A tryptophan, set on a strand among isoleucines and tyrosines, gave a hydrophobic character to this site on a DUF3558 domain-containing protein from Rhodococcus. A minibinder of 76 residues was modelled against it. All structures and binding outcomes described here were computed, and none has been measured.

Target sequence: MRGSVGVGRLLMAGMLVWAAAGCSSVVEGAAEPASGQEGLFDPCKDIPDSVLEEVGLDPATEEVDIAGVAQPGWKICTWSGSWYFAAMYANEHSTDDIRANPDYAQLRDIEVGQRKAIEFRRTADLDDGACYVAVDTGQGSVWLKVYRKGIRPIEEPTCQLAFGFAGRFEGLWPN

Starting binder: MKEITEEEMFEIIDKVNKDIPFPMIPEEVYATDDFRINVVKYGDYVLAIFITKKDGKKKTKKIYLIDKDGNTYEVK

Computed backbone of the complex, before any changes:
């Protein structure tokens, strides 16, 4: 069962079965952090702009979480490069959870600095459009993904970029 | 038209997420400088976030939660 999650189903504007229960049951929906985010390494706060610029990422393009929507157990930051994005994910799950997930493939044990790391792709994206490098931390793991913008030409291997970026960033990641 | 608040959305996904034996990573399934599609699966729920950036500096963000029966809730 590879590449099975179709985006098209997500766009189907559904029927209106959910009747509005009360006219005033809405609480003030302040942007509270999602469960499990507090205490995680925060890539948007903890990676200096100068380090991002050094590797060719634009700090002005920084995007927190998923368009400001917190994800339970994750702190996410994304930046633009020239033809790719780089996303950094701090999260509660060890890299063993990557090995156990059938949505990931082409797993390779590598080293980044003095850390053991795992390089991998999504089963749905084996065409070098994206690559991840992840390391275990005392909090779970930190992942780094490099992925092409839309259908722009791939100008160098995405795993090579992810490895190079991880090499520059890993000293900033928690142990 | 079904609408929920962000707080109601988080209550749903937190409840479901604690029973997931395997993490679901947030995925930007399609992204350009001006258009982003993000999909996150929380058990039988799917969270979809669309971002469009057009004509200068303004962003449009749409958030939908879709349950196992296909009922779609716009998150406000």
């Amino acid at each position: 069962m590879r590449g099975s999650v179709g985006v098209g189903r997500l766009l189907m504007a559904g029927m209106l079965v959910w009747a509005a229960a009360g006219c005033s049951s809405v609480v003030e929906g302040a942007a509270e952090p999602a469960s499990g985010q507090e205490g995680l390494f925060d890539p948007c706060k903890d990676i200096p702009d100068s380090v991002l610029e050094e590797v060719g990422l634009d700090p002005a393009t920084e995007e927190v979480d998923i368009a400001g929507v917190a994800q339970p157990g994750w702190k996410i930051c994304t930046w633009s490069g020239s033809w790719y994005f780089a996303a950094m994910y701090a999260n509660e799950h060890s890299t063993d959870d990557i090995r156990a997930n059938p949505d990931y493939a082409q797993l390779r044990d590598i080293e980044v600095g003095q850390r053991k790391a795992i390089e991998f792709r999504r089963t749905a994206d084996l065409d070098d459009g994206a690559c991840y490098v992840a390391v275990d931390t005392g909090q779970g793991s930190v992942w780094l993904k490099v992925y092409r913008k839309g259908i722009r030409p791939i100008e160098e291997p995405t795993c090579q970029l992810a490895f190079g970026f991880a090499g520059r960033f890993e000293g900033l990641w928690p142990n | 038209m079904k609408e929920i608040t962000e707080e109601e959305m988080f209550e749903i996904i937190d409840k479901v997420n604690k029973d997931i034996p395997f993490p679901m990573i947030p995925e930007e399934v399609y992204a350009t400088d001006d258009f982003r599609i993000n999909v996150v699966k929380y058990g039988d729920y799917v969270l979809a976030i669309f971002i469009t950036k057009k004509d200068g500096k303004k962003k449009t963000k749409k958030i939908y939660l879709i349950d196992k029966d296909g009922n779609t809730y716009e998150v406000k």

At the outset, the binder's first strand ran across the site, placing Ile25 and Pro26 against that tryptophan, the target's Trp74, and continuing to target Gly150. Other binder strands and a helix covered the target loop from Ile66 to Pro72. Each mutant was made from, and compared with, the best design so far, here called the parent sequence.

With proline 23 to phenylalanine and isoleucine 25 to alanine in place, the binder was predicted to engage the target about as well as the parent sequence did. Phe23 kept the proline's contacts and added target Trp74, Ile98, Asn101, Tyr104 and Trp143, while Ala25 no longer reached target Tyr104. A gain at one position may have offset a loss at the other. Neither swap was kept.

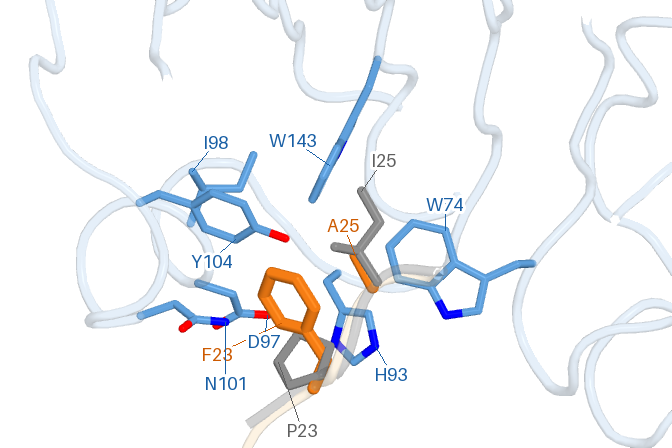
Proline 23 to phenylalanine and isoleucine 25 to alanine, with old side chains gray, new ones orange, and target residues, including Trp74, Tyr104 and Trp143, blue. Dashes in these pictures mark polar contacts in a single prediction; the text goes by what most predictions agree on, which may be fewer bonds.

For phenylalanine 10 to tryptophan with aspartate 33 to tyrosine, the computed binding outlook was strongly negative. In the parent sequence, Phe10 rested on target Ala70, and Asp33 formed salt bridges with target Lys149 and Arg152. Tyrosine could not supply that charge, but the mutant could not be placed reliably on the target, so the cause remained uncertain.

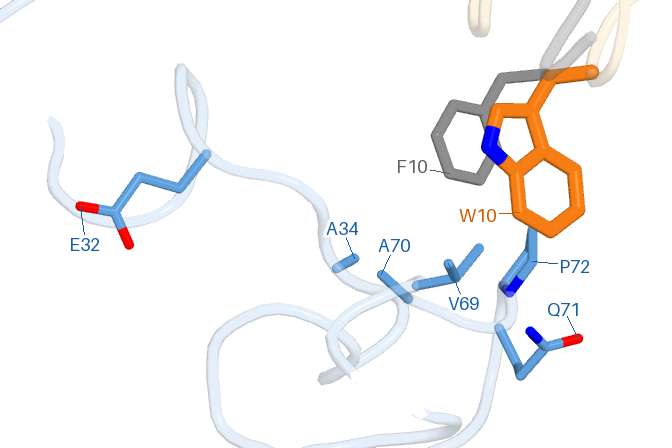
Phenylalanine 10 to tryptophan, shown with target Val69, Ala70, Gln71 and Pro72.

On swapping proline 26 to phenylalanine, predicted binding rose. The aromatic ring retained contacts with target Ile66, Gln71, Trp74 and Ile76 and extended to Tyr89, probably filling this largely hydrophobic patch more completely. The binder shifted, and its Arg36 gained a hydrogen bond to target Tyr147, although its Glu27 lost bonds to target Tyr132 and Lys145. This mutant became the parent sequence.

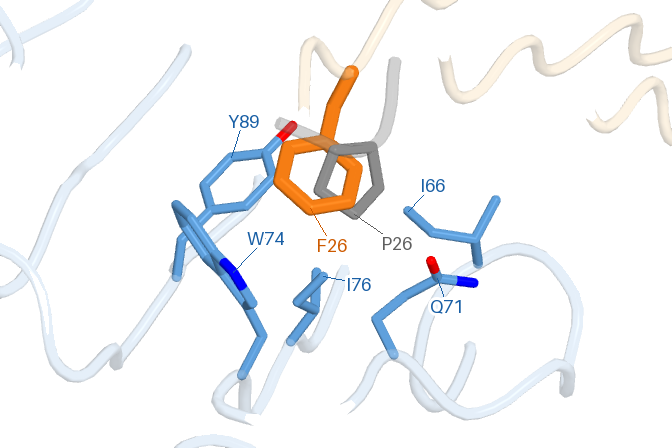
Proline 26 to phenylalanine amid target Ile66, Gln71, Trp74, Ile76 and Tyr89.

Methionine 24 to leucine left the target less well engaged in the model. Met24 had lain against target Trp74, whereas leucine found no lasting contact, and binder Ile63 also came away from target Val69. The longer, more flexible methionine may have reached the indole ring more easily, and it was retained.

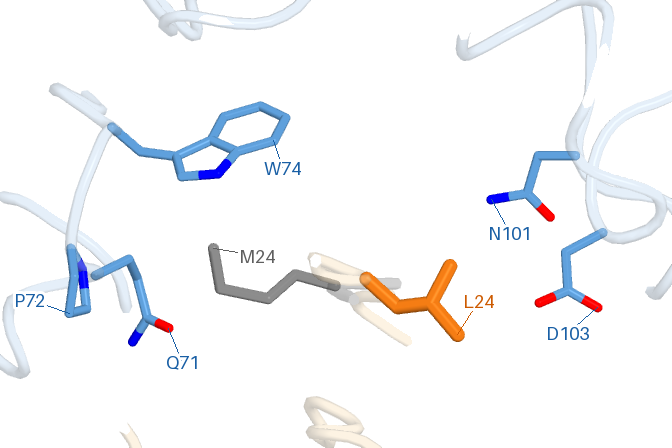
Methionine 24 to leucine near target Gln71, Pro72 and Trp74.

The predicted outlook for glutamate 28 to aspartate was about neutral. Glu28 had simply leaned on target Tyr147; the shorter acid added a hydrogen bond to it and a salt bridge with target Lys145, while binder Phe22 met target Trp74. Why these additions brought no clear benefit was not evident, and the parent sequence stood.

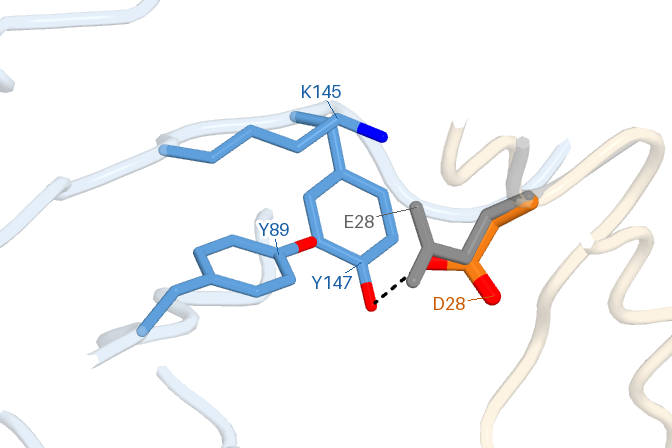
Glutamate 28 to aspartate beside target Tyr89, Lys145 and Tyr147.

With alanine 31 to serine and phenylalanine 35 to leucine, modelled binding improved. Ser31 preserved the backbone hydrogen bond to target Gly150 but lacked alanine's contact with target Phe85, and neither residue at position 35 touched the target consistently. Elsewhere, binder Phe50 settled onto target Ile66 and Ala67 as binder Phe10, Ile49 and Ile51 gave up contacts with that loop. The benefit may have been indirect and could not be assigned to either swap. Both were carried forward.

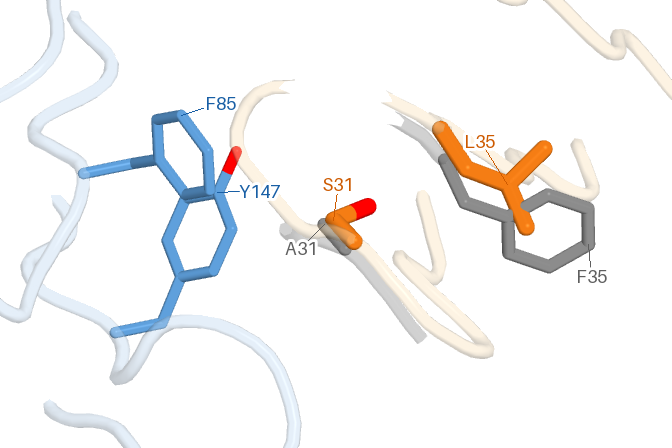
Alanine 31 to serine and phenylalanine 35 to leucine, with target Phe85 and Tyr147.

A mutant combining glutamate 28 to methionine with aspartate 33 to glutamine was predicted to engage the target far worse than the parent sequence. Glu28 had hydrogen-bonded to target Tyr147, while Asp33 had bonded to target Ser80 and paired with Lys149 and Arg152. Neither neutral replacement held a contact, and the binder moved, drawing its Phe26 off target Trp74 and Ile76. One or both acids probably helped hold the strand along this basic stretch.

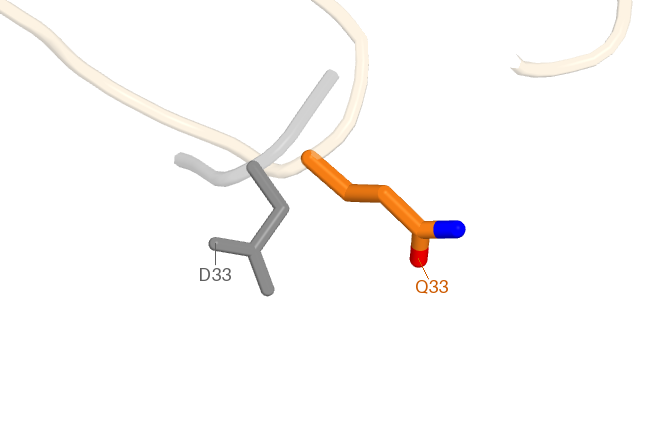
Aspartate 33 to glutamine, with the old binder laid onto the new pose and no target residue near enough to draw.

For phenylalanine 10 to leucine together with phenylalanine 26 to glutamate, the computed outlook was unfavorable. Leu10 only grazed target Val69 and Pro72, where the ring had rested. Glu26 made hydrogen bonds to target Tyr89 and, through its backbone, Arg122, but the packing around target Trp74 was gone. Those bonds may not have repaid the cost of bringing a charge to a hydrophobic patch, although either swap could have contributed. The mutant was set aside.

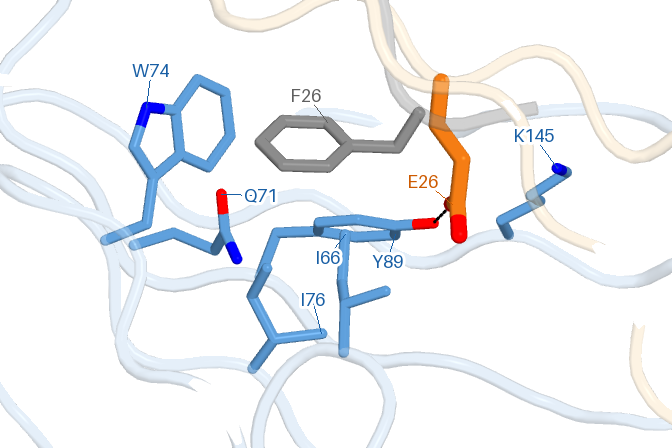
Phenylalanine 26 to glutamate, with target Ile66, Trp74, Ile76, Tyr89 and Lys145.

When glutamate 28 to aspartate was tried in the parent sequence that now carried Ser31 and Leu35, predicted binding fell. Aspartate again paired with target Lys145, but here glutamate already supplied the hydrogen bond to target Tyr147. Binder Phe10, Phe22 and Phe50 lost contacts with target Val69, Trp74 and Ile66, respectively, which new packing by binder Pro23 and Ile49 may not have offset. The value of this swap thus seemed to depend on its background, and Glu28 stayed.

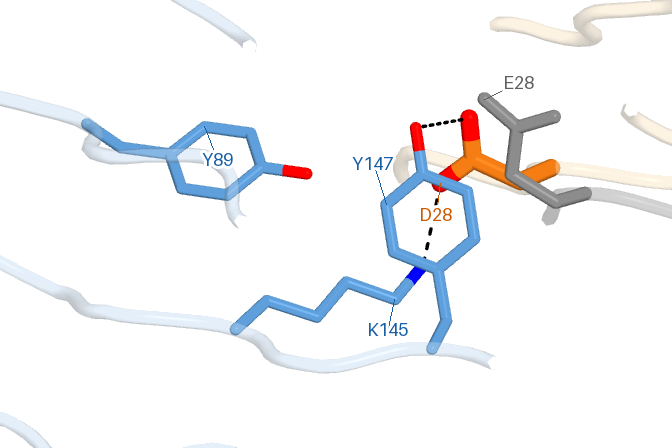
Glutamate 28 to aspartate, shown with target Tyr89, Lys145 and Tyr147.

With isoleucine 25 to aspartate in place, modelled engagement was much poorer than that of the parent sequence. Ile25 had by now come to lie against target Asp103 and Arg122. Aspartate formed a salt bridge with the arginine but also sat close to the negative charge of Asp103. Repulsion and the loss of nonpolar packing probably outweighed the new ion pair.

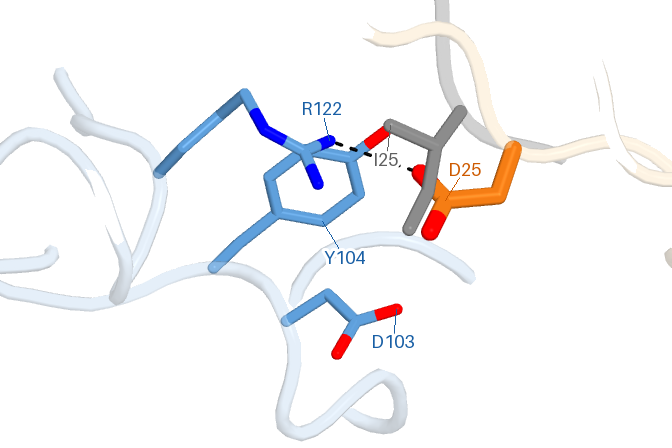
Isoleucine 25 to aspartate beside target Asp103, Tyr104 and Arg122.

Serine 31 to glutamine with lysine 61 to glutamate gave a sharply negative binding prediction. Gln31 reached target Phe85 but lost the backbone hydrogen bond to target Gly150. Lys61 had touched target Ala67 and bonded to its backbone; glutamate, whose charged side chain cannot donate such a bond, did neither. Two separate attachments were therefore lost together, and their shares of the damage could not be told apart.

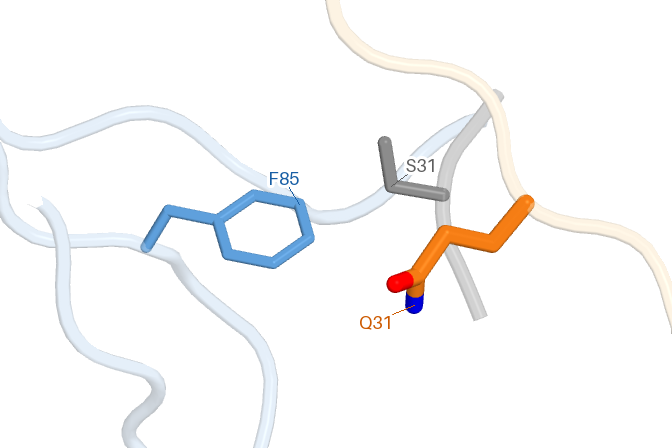
Serine 31 to glutamine near target Phe85, with the old binder laid onto the new pose.

With serine 31 to leucine and isoleucine 63 to valine, computed binding fell steeply. Position 63 only brushed target Val69 before and after, but Leu31 lost the bond to target Gly150 and the binder shifted. Since alanine and serine had supported this backbone pairing and glutamine and leucine had not, it probably required a small side chain.

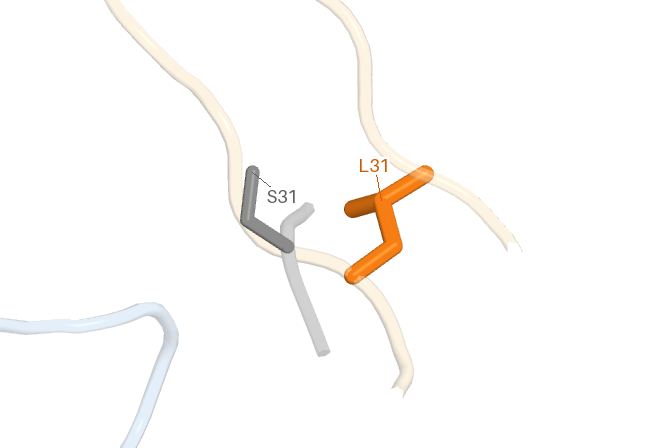
Serine 31 to leucine, with the old binder superimposed on the new pose and no target residue close enough to show.

After phenylalanine 26 to valine and phenylalanine 50 to glutamate, the target was predicted to be less well engaged than by the parent sequence. Of the target residues around Phe26, valine reached only Ile66, and Glu50 abandoned target Ile66, Ala67 and Val69. The binder moved, and its Ile49 took up part of that loop. Lost hydrophobic coverage at either position could explain the decline, and both rings were retained.

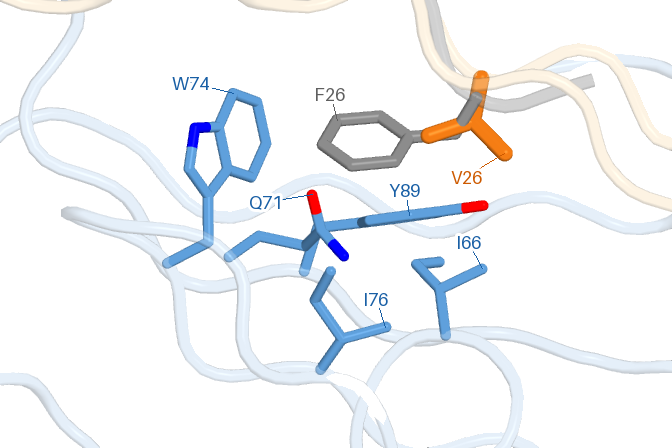
Phenylalanine 26 to valine, with target Ile66, Gln71, Trp74, Ile76 and Tyr89.

For proline 23 to tryptophan with asparagine 38 to glutamate, the modelled outlook was positive. Pro23 had no persistent contact by this stage, and Trp23 merely skimmed target Asn101 and Asp103; position 38 stayed against target Ile66. The binder shifted, however, and its Glu28 gained a hydrogen bond to target Tyr89 and a salt bridge with target Lys145, while its Phe22 and Ile25 lost some packing. This repositioning may explain the gain, though neither swap was tested alone. Both entered the parent sequence.

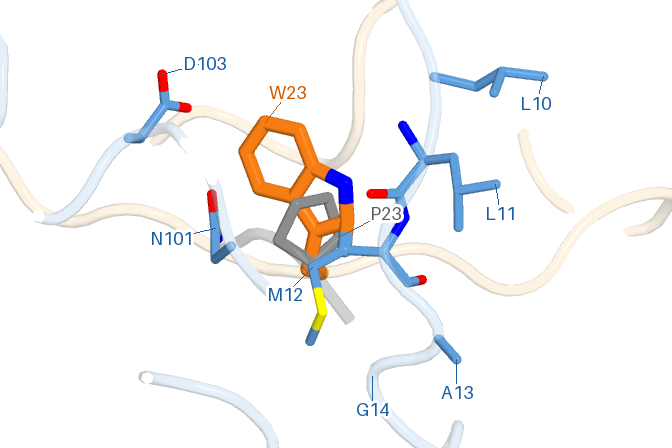
Proline 23 to tryptophan, with target Asn101, Asp103 and Leu10 through Gly14, and the old binder laid onto the new pose.

With phenylalanine 10 to tyrosine and tyrosine 42 to phenylalanine, expected binding dropped a long way. Tyr10 gained a hydrogen bond to the backbone of target Ala70 but left target Pro72. Phe42, lacking a hydroxyl, lost the hydrogen bond to target Gln71, and the binder changed position. The new bond apparently did not make up for these losses.

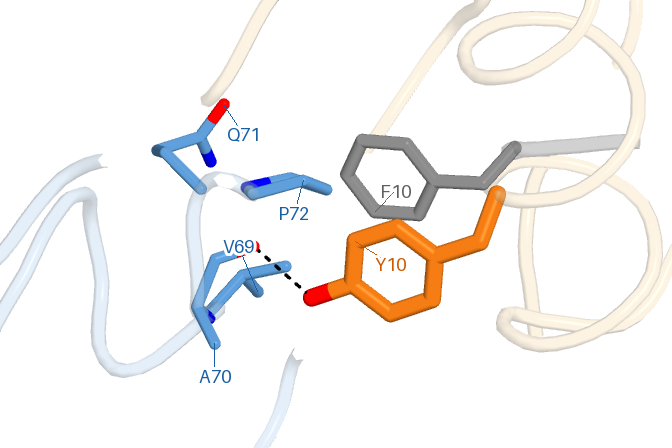
Phenylalanine 10 to tyrosine against target Val69, Ala70, Gln71 and Pro72.

The mutant carrying glutamate 27 to alanine and tyrosine 42 to phenylalanine was predicted to engage the target far less well than the parent sequence. Ala27 still touched target Arg122 but could not form the salt bridge, and the bond to target Gln71 vanished again. As the binder shifted, its Glu28 also lost the bond to target Tyr89. Two large declines involving Phe42 suggested that the hydroxyl mattered, without isolating its effect.

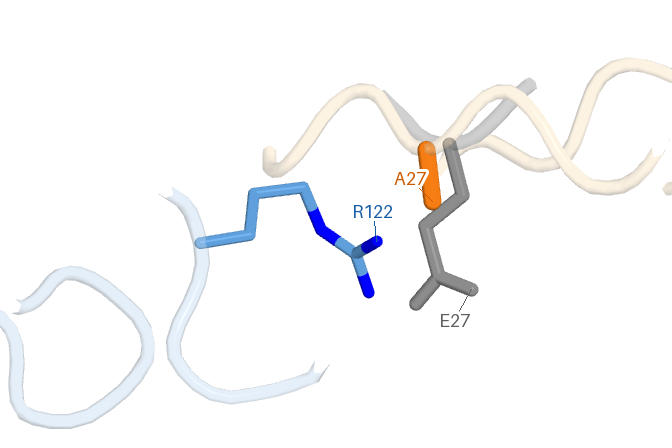
Glutamate 27 to alanine beside target Arg122.

The best design overall carried proline 23 to tryptophan, proline 26 to phenylalanine, alanine 31 to serine, phenylalanine 35 to leucine and asparagine 38 to glutamate. It was predicted to bind far better than the starting binder, through a confidently modelled interface.

Final binder: MKEITEEEMFEIIDKVNKDIPFWMIFEEVYSTDDLRIEVVKYGDYVLAIFITKKDGKKKTKKIYLIDKDGNTYEVK

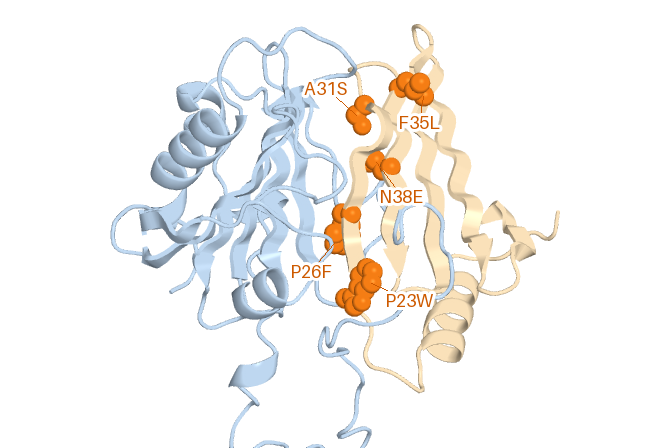
The whole final complex, with the target pale blue, the binder pale orange and the side chains that differ from the start as orange spheres.

The predictions favored a binder whose first strand matched the changing chemistry of the site. The best supported choices, each tested by a single swap, were phenylalanine at 26 for the patch around target Trp74, methionine at 24 to reach the same tryptophan, and isoleucine over aspartate at 25. Farther along, and mostly on the evidence of paired swaps, they favored glutamates at 27 and 28 and aspartate at 33, facing target Arg122, Lys145 and Lys149, with a small residue at 31 to permit backbone pairing with target Gly150.

Against the target's Ile66 to Pro72 loop, the favored binder offered phenylalanines at 10 and 50 and hydrogen bonds from Tyr42 and Lys61. Its Trp23, Leu35 and Glu38 accompanied gains, but their individual roles remained unresolved. The predictions argued against bulk at 31, against neutralizing the acids that faced basic residues, and against placing acids at 25, 26, 50 or 61, even where one gained a polar bond.